The target is the S4 RNA-binding domain of tyrosine–tRNA ligase from Phytoplasma mali. Its site centres on the stretch from Lys57 to Asn62 and a nearby loop running from Lys11 to Asn14, and is rich in positive charge.

Target sequence: ISLLEALVFTKLTNSKNKAKELISNHAIKIFDQIVDDTELILNIKHSLFNKYILLKKGKRFNALIIF

The binder is an antibody Fv, starting as: VH: QVQLVQSGAEVKKPGASVKVSCKASGYTFTDYPIVWVRQAPGQGLEWMGDLDPEDGEPFYSENFKGRVTMTRDTSTSTVYMELSSLRSEDTAVYYCARLDGQIQAFDHWGQGTLVTVSS VL: DIQMTQSPSSLSASVGDRVTITCQASQDIDWGISWYQQKPGKAPKLLIYYSDKLLDGVPSRFSGSGSGQDYTLTISSLQPEDFATYYCLQLSEDSATFGQGTKLEIK

The two are predicted to dock like this:
């Protein structure tokens, strides 16, 4: 699953275009690391315990992706 | 059980400051922002700002910027809101609430603290 | 800033009635809004998040709908404990705006 698709699926944003804008503005983190790659594909190696990925948008919002 | 317990009611004179506390329990304090919302008598709800308890960084509503200070003490799991230069229109019940970032809503609220500003 | 206009400001209804409260945003909201119930002397209580998701423990007679700028809270069969003031909330990364409230009274 792409990072863009994940951001829409988890309801951190409502479109892939807004997702690109958020990533470009450094508003998106995986676990605490700013992500600036709009082409990133998420897989289990990005996960903790081979189980989940924590996405953050700004200081207020976050989502878990569970494999 | 998630709980937010606030300090007791305050009576202040115009020009003074008030500091309201909000003690959190039943969850990992640093994982959820705390917001402050006030309600004047007979009026609606007004957001004042957020505090991120992990790094202590506040984010204030423009309506209160310059008069409000939000801080926290991680050792006691407590957030504080201080409002300065009080006026009679600052008479209100002040609530703290927990922001759950996954559901994007204020899921738990303190009981409220009445602050009365009168001459 | 996004403004939230709530209507009606007050509403009288009888037990068993179906009631509808609306909230209109001044611009499109990403993933919708939340709804809160407040009884006199009490803190607000979350009912609905993401416009239409009921919080666990909230009675199924409450429902939410809407998208974009127009949102609705519905109580399908009003109960005595539902008489309260209801608020919608939009929550963005840098703001939070409540509607003005709708006071629901028993007829």

Numbering is sequential along each chain, without an antibody numbering scheme. All structures and effects here are predicted, and none comes from measurement.

At the start, heavy-chain Asp50 forms a salt bridge with target Arg60, while heavy-chain Asp52, Asp55 and Glu57 pair with target Lys59. Heavy-chain CDR-H3 reaches target Lys11 and Arg60 to Asn62. Light-chain CDR-L1 lies against the target's Lys11 loop, and CDR-L3 against its Lys57, Arg60 and Phe61.

## Candidate 1: light-chain A96L

The interaction between the target and the A96L variant is predicted to suffer badly. Light-chain Ala96 only grazes target Arg60, and with leucine there the binder has no reliable placement. Several binder residues gather around that arginine, so there may be no room for a larger side chain.

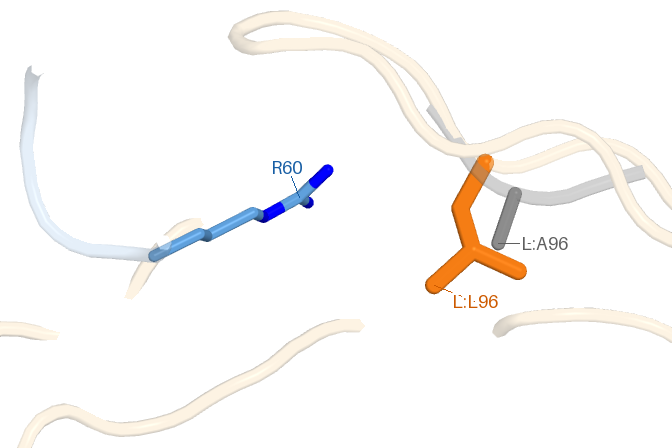
Light-chain A96L beside target Arg60, with the old side chain gray, the new one orange and target residues blue. Only one of the repeated predictions is pictured each time, with dashes for its possible hydrogen bonds; some don't hold up in repeat predictions, and the text doesn't count them.

## Candidate 2: heavy-chain D50Y/light-chain D94E

Introduced into the starting design, D50Y/D94E produces a large loss in predicted binding. Heavy-chain Asp50 pairs with target Arg60, which light-chain Asp94 merely brushes. The variant yields no trustworthy complex. Replacing the arginine's charged partner with a bulky ring is a plausible cause, but the mutations are not tested separately.

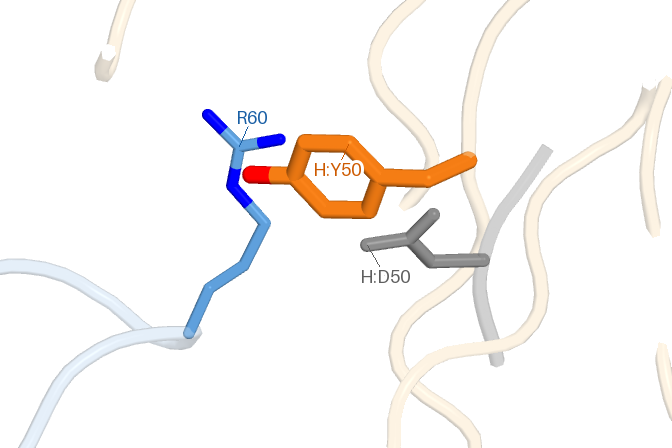
Heavy-chain D50Y with target Arg60.

## Candidate 3: light-chain D94Y

In silico, D94Y should leave affinity about the same. Tyrosine, like the aspartate before it, makes only glancing contact with target Arg60, although light-chain Leu91 stops resting against that arginine. Position 94 seems peripheral enough to do without its charge. The starting design stays in place.

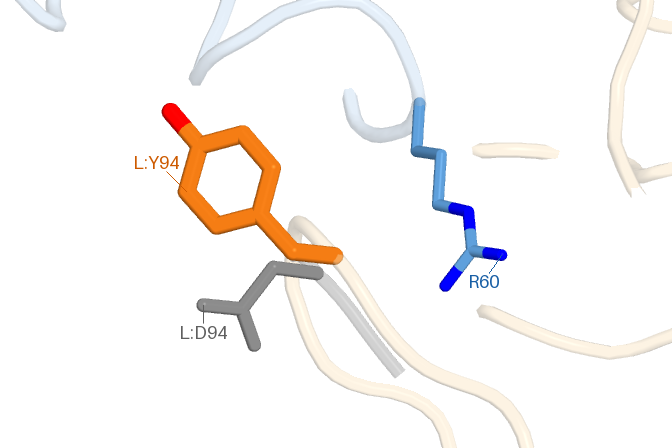
Light-chain D94Y with target Arg60.

## Candidate 4: heavy-chain Q102V

If Q102V is made, the binder is expected to bind worse. Heavy-chain Gln102 lies against target Asn62 and hydrogen-bonds to it. Valine is shorter and has no polar group in its side chain, which may explain why the variant finds no convincing position on the target.

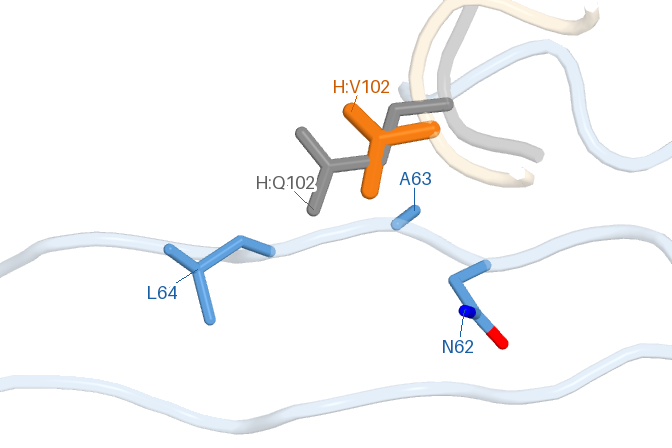
Heavy-chain Q102V with target Asn62, Ala63 and Leu64.

## Candidate 5: heavy-chain L99T/light-chain E93Q

With L99T/E93Q, the binder's predicted hold is much looser. Heavy-chain Leu99 normally leans on target Arg60, and light-chain Glu93 on target Lys57 and Phe61. Threonine offers less nonpolar surface and glutamine removes a charge, but the resulting complex is too uncertain to show which matters.

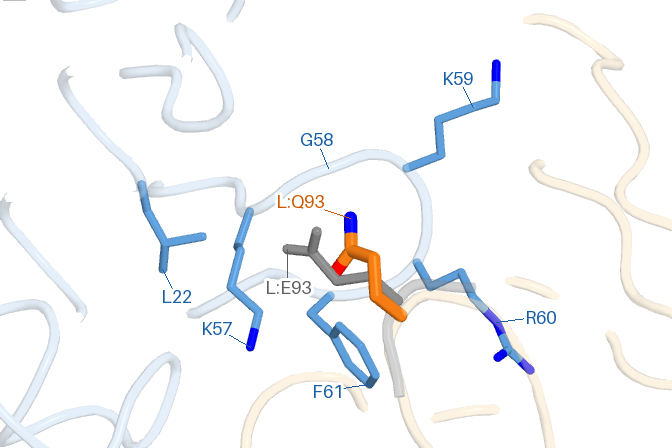
Light-chain E93Q among target Leu22, Lys57, Arg60 and Phe61.

## Candidate 6: heavy-chain Q102D

The modelled interaction between the target and the Q102D variant is essentially as strong as before. The binder sits differently, however: heavy-chain Asp102 forms a salt bridge with target Lys57, whereas glutamine engaged target Asn62. Aspartate may find a compensating partner that valine cannot, but this says little about its fit in the original arrangement. The mutation is not kept.

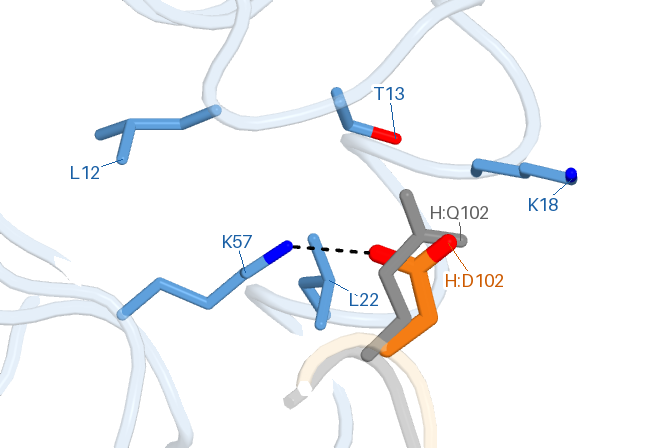
Heavy-chain Q102D near target Lys18, Leu22 and Lys57, with the old binder laid onto the new pose.

## Candidate 7: light-chain E93M

Introduced into the starting design, E93M produces a gain in predicted binding. Light-chain Glu93 touches target Lys57 and Phe61 without forming a salt bridge. Methionine keeps those contacts and also reaches target Leu22 and Ala27, suggesting that a flexible, nonpolar chain suits this hydrophobic patch.

Elsewhere, heavy-chain Phe59 meets target Arg60 as light-chain Leu91 leaves it, and light-chain Asp30 gains packing and a hydrogen bond with target Thr13. This becomes the best design so far, and E93M is carried forward.

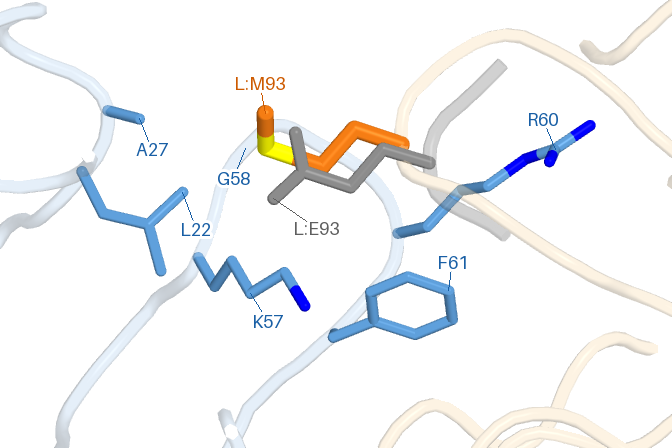
Light-chain E93M among target Leu22, Ala27, Lys57 and Phe61.

## Candidate 8: light-chain W31Y/S51A

In silico, W31Y/S51A should raise affinity. Light-chain Tyr31 covers target Lys11, Thr13 and Asn14 as tryptophan did, but lacks its hydrogen bond to the Thr13 backbone. Light-chain position 51 makes no lasting contact as either serine or alanine.

Light-chain Asp30 recovers a salt bridge with target Lys18, present in the starting design, and light-chain Leu91 returns to target Arg60 as heavy-chain Phe59 withdraws. The smaller ring may let its neighbours settle better, though neither mutation can be credited alone. Both join E93M in the best design so far.

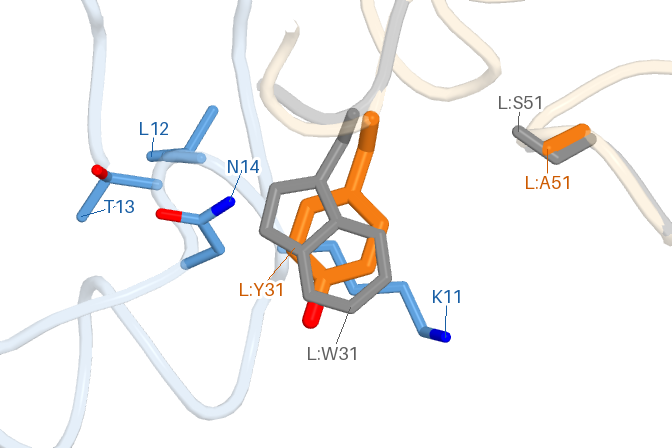
Light-chain W31Y/S51A with target Lys11 to Asn14.

## Candidate 9: heavy-chain Q104L

If Q104L is made, the binder is expected to bind far worse. Heavy-chain Gln104 hydrogen-bonds to the backbone of target Lys11 while resting against target Phe61. Leucine could offer packing, but its side chain cannot make that bond, and no dependable complex emerges. The amide probably helps fix the binder in position.

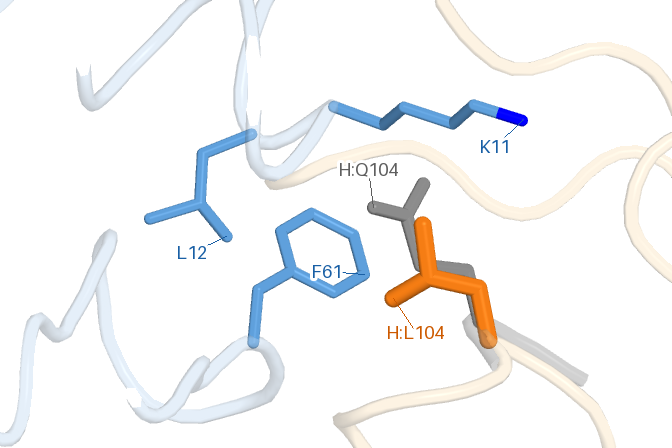
Heavy-chain Q104L with target Lys11, Leu12 and Phe61.

## Candidate 10: light-chain L91A/S92R

L91A/S92R greatly loosens the binder's computed hold. Light-chain Leu91 sits against target Arg60 and Phe61, and the backbone of light-chain Ser92 hydrogen-bonds to Arg60. The variant cannot be placed with confidence. Alanine removes nonpolar bulk and arginine brings positive charge to a positive site, so either could be responsible.

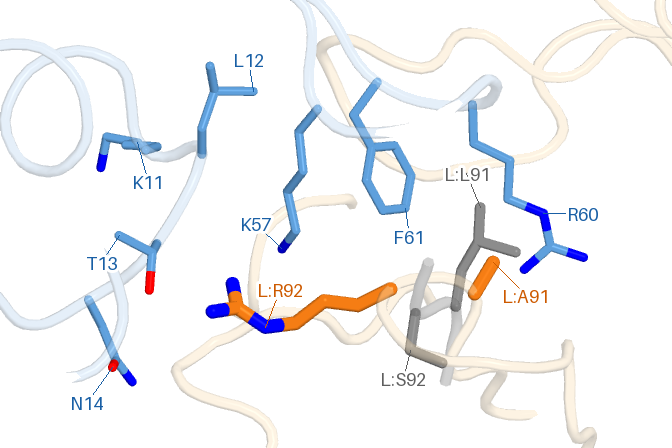
Light-chain L91A/S92R near target Lys57, Arg60 and Phe61, with the variant laid onto the earlier design's pose.

## Candidate 11: heavy-chain G101N

The interaction between the target and the G101N variant is predicted to suffer severely. Yet heavy-chain Asn101 keeps glycine's backbone-to-backbone hydrogen bond with target Asn62 and adds contact with target Phe61. The backbone of light-chain Ile29 also gains a hydrogen bond to target Asn14. These contacts do not explain the loss; perhaps the loop needs a shape that glycine adopts more easily.

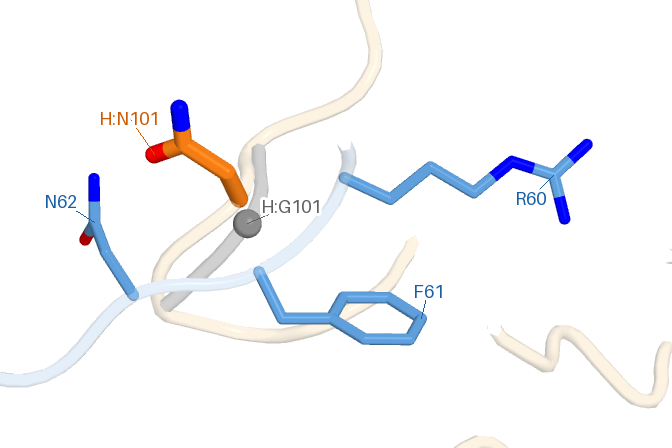
Heavy-chain G101N with target Arg60, Phe61 and Asn62.

## Candidate 12: light-chain S92E

Introduced into the best design so far, S92E produces no net change in predicted binding. Light-chain position 92 hydrogen-bonds to target Arg60 through its backbone, which glutamate does just as serine did. The added charge finds no salt bridge despite the basic surroundings, and serine is retained.

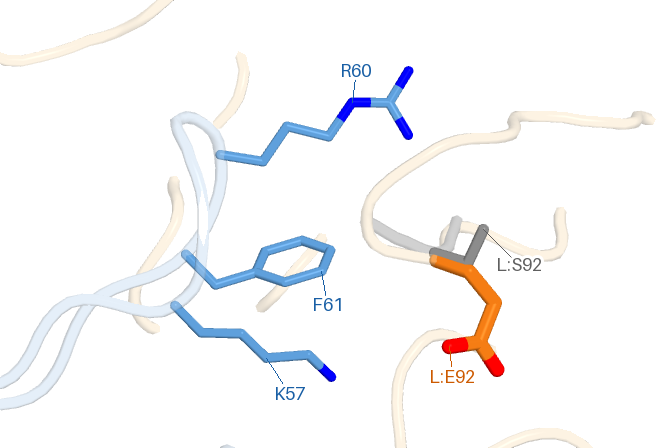
Light-chain S92E with target Lys57, Arg60 and Phe61.

## Candidate 13: light-chain D30T/S92T

In silico, D30T/S92T should lower affinity sharply. Light-chain Asp30 in the best design so far hydrogen-bonds to target Thr13 and Asn14 and forms salt bridges with target Lys18 and Lys57. Thr30 merely rests against Asn14, while light-chain Thr92 preserves the backbone bond to target Arg60.

Heavy-chain Phe59 and Leu99 gain contacts with target Arg60 and Phe61 respectively, and light-chain Leu91 loses Arg60. The vanished aspartate network is the likeliest cause, although D30T is not tested alone.

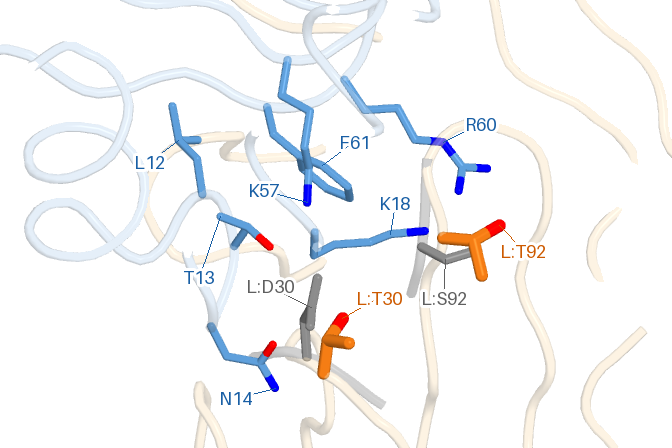
Light-chain D30T/S92T with target Thr13, Asn14, Lys18, Lys57 and Arg60.

## Candidate 14: heavy-chain D52W

If D52W is made, the binder is expected to bind about equally well. Heavy-chain Asp52 both touches target Lys59 and forms a salt bridge with it, whereas tryptophan keeps only the packing. The broad ring may compensate, or heavy-chain Asp55 and Glu57 may already satisfy the lysine's charge. The mutation is not adopted.

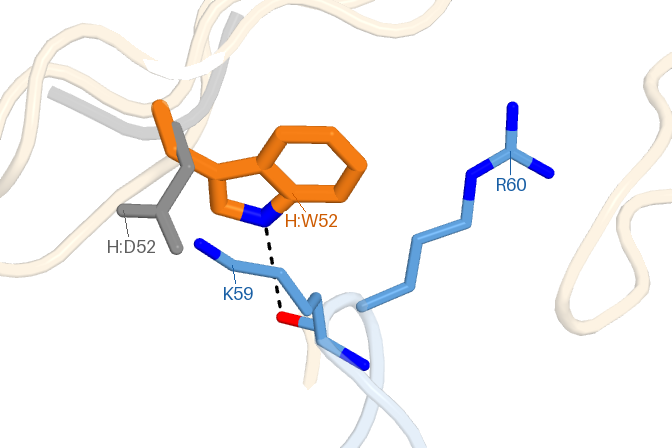
Heavy-chain D52W with target Lys59 and Arg60.

## Candidate 15: light-chain D30R/S92R

With D30R/S92R, the predicted hold on the target is far looser, and no credible arrangement remains. Light-chain position 30 turns positive where it had paired with target Lys18 and Lys57. Another arginine arrives at light-chain position 92, whose backbone had bonded to target Arg60. Repulsion is a reasonable inference, though each mutation's share is unknown.

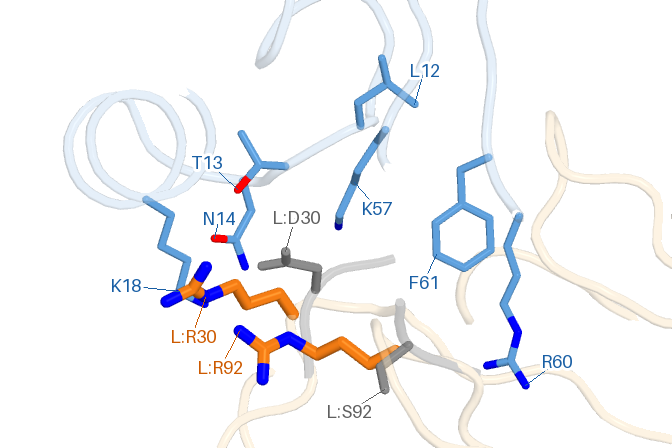
Light-chain D30R/S92R near target Lys18, Lys57 and Arg60, with the variant laid onto the earlier design's pose.

## Candidate 16: heavy-chain Q104W

The modelled interaction between the target and the Q104W variant suffers greatly. Heavy-chain Trp104 spreads across target Lys11, Leu12 and Phe61 and hydrogen-bonds to the Asn62 backbone, but glutamine's bond to the Lys11 backbone is gone. Light-chain Asp30 also loses its hydrogen bond to target Thr13 and its salt bridge with Lys18, and light-chain Tyr31 slips off Thr13. As with leucine, nonpolar surface seems a poor substitute for the amide, and here the bulk may also unsettle nearby contacts.

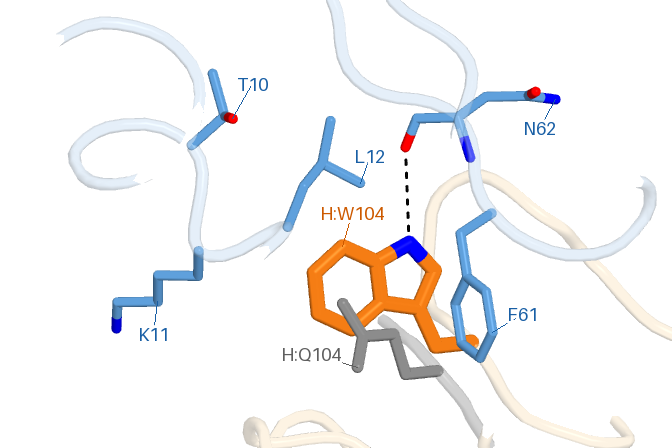
Heavy-chain Q104W with target Lys11, Leu12, Phe61 and Asn62.

## The resulting design

The best design overall is candidate 8, carrying light-chain W31Y/S51A/E93M. It is predicted to bind far better than the start, with moderate confidence in the modelled interface.

Final sequence: VH: QVQLVQSGAEVKKPGASVKVSCKASGYTFTDYPIVWVRQAPGQGLEWMGDLDPEDGEPFYSENFKGRVTMTRDTSTSTVYMELSSLRSEDTAVYYCARLDGQIQAFDHWGQGTLVTVSS VL: DIQMTQSPSSLSASVGDRVTITCQASQDIDYGISWYQQKPGKAPKLLIYYADKLLDGVPSRFSGSGSGQDYTLTISSLQPEDFATYYCLQLSMDSATFGQGTKLEIK

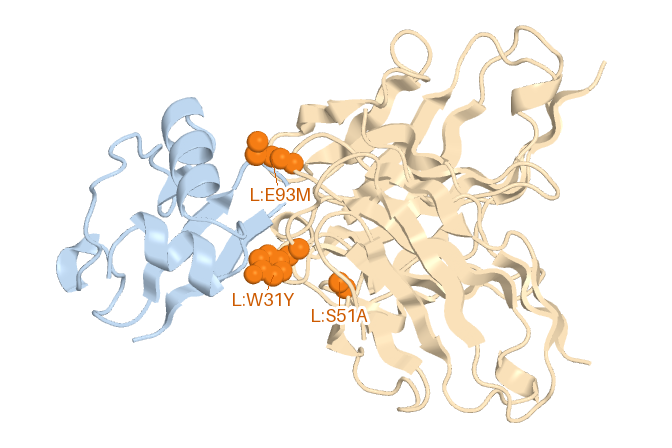
The final complex, with the target pale blue, the binder pale orange and side chains that differ from the start as orange spheres.

## What this target wants

The predictions favor acidic side chains that meet specific basic partners: light-chain Asp30 at target Lys18 and Lys57, and heavy-chain Asp50 at target Arg60, although both are changed only alongside other mutations. Acidic heavy-chain residues also surround target Lys59, but Asp52 among them can give way to tryptophan.

Nonpolar packing is favored at light-chain position 93, where methionine in the final model touches target Leu22, Ala27, Lys57 and Gly58. Tyrosine at light-chain position 31, introduced together with Ala51, covers the target's Lys11 loop. Light-chain Leu91 and heavy-chain Leu99 appear worth keeping against target Arg60, again on evidence from paired mutations.

In heavy-chain CDR-H3, the predictions favor glycine at 101, a polar side chain at 102, and glutamine at 104 to bond with the target's Lys11 backbone. Light-chain Glu92 and Tyr94 are tolerated without benefit. The changes to avoid are extra bulk at light-chain 96, hydrophobic replacements for the heavy-chain glutamines at 102 and 104, and probably new arginines facing this positive site. Added contacts alone do not ensure better predicted binding, especially when they displace existing hydrogen bonds and salt bridges.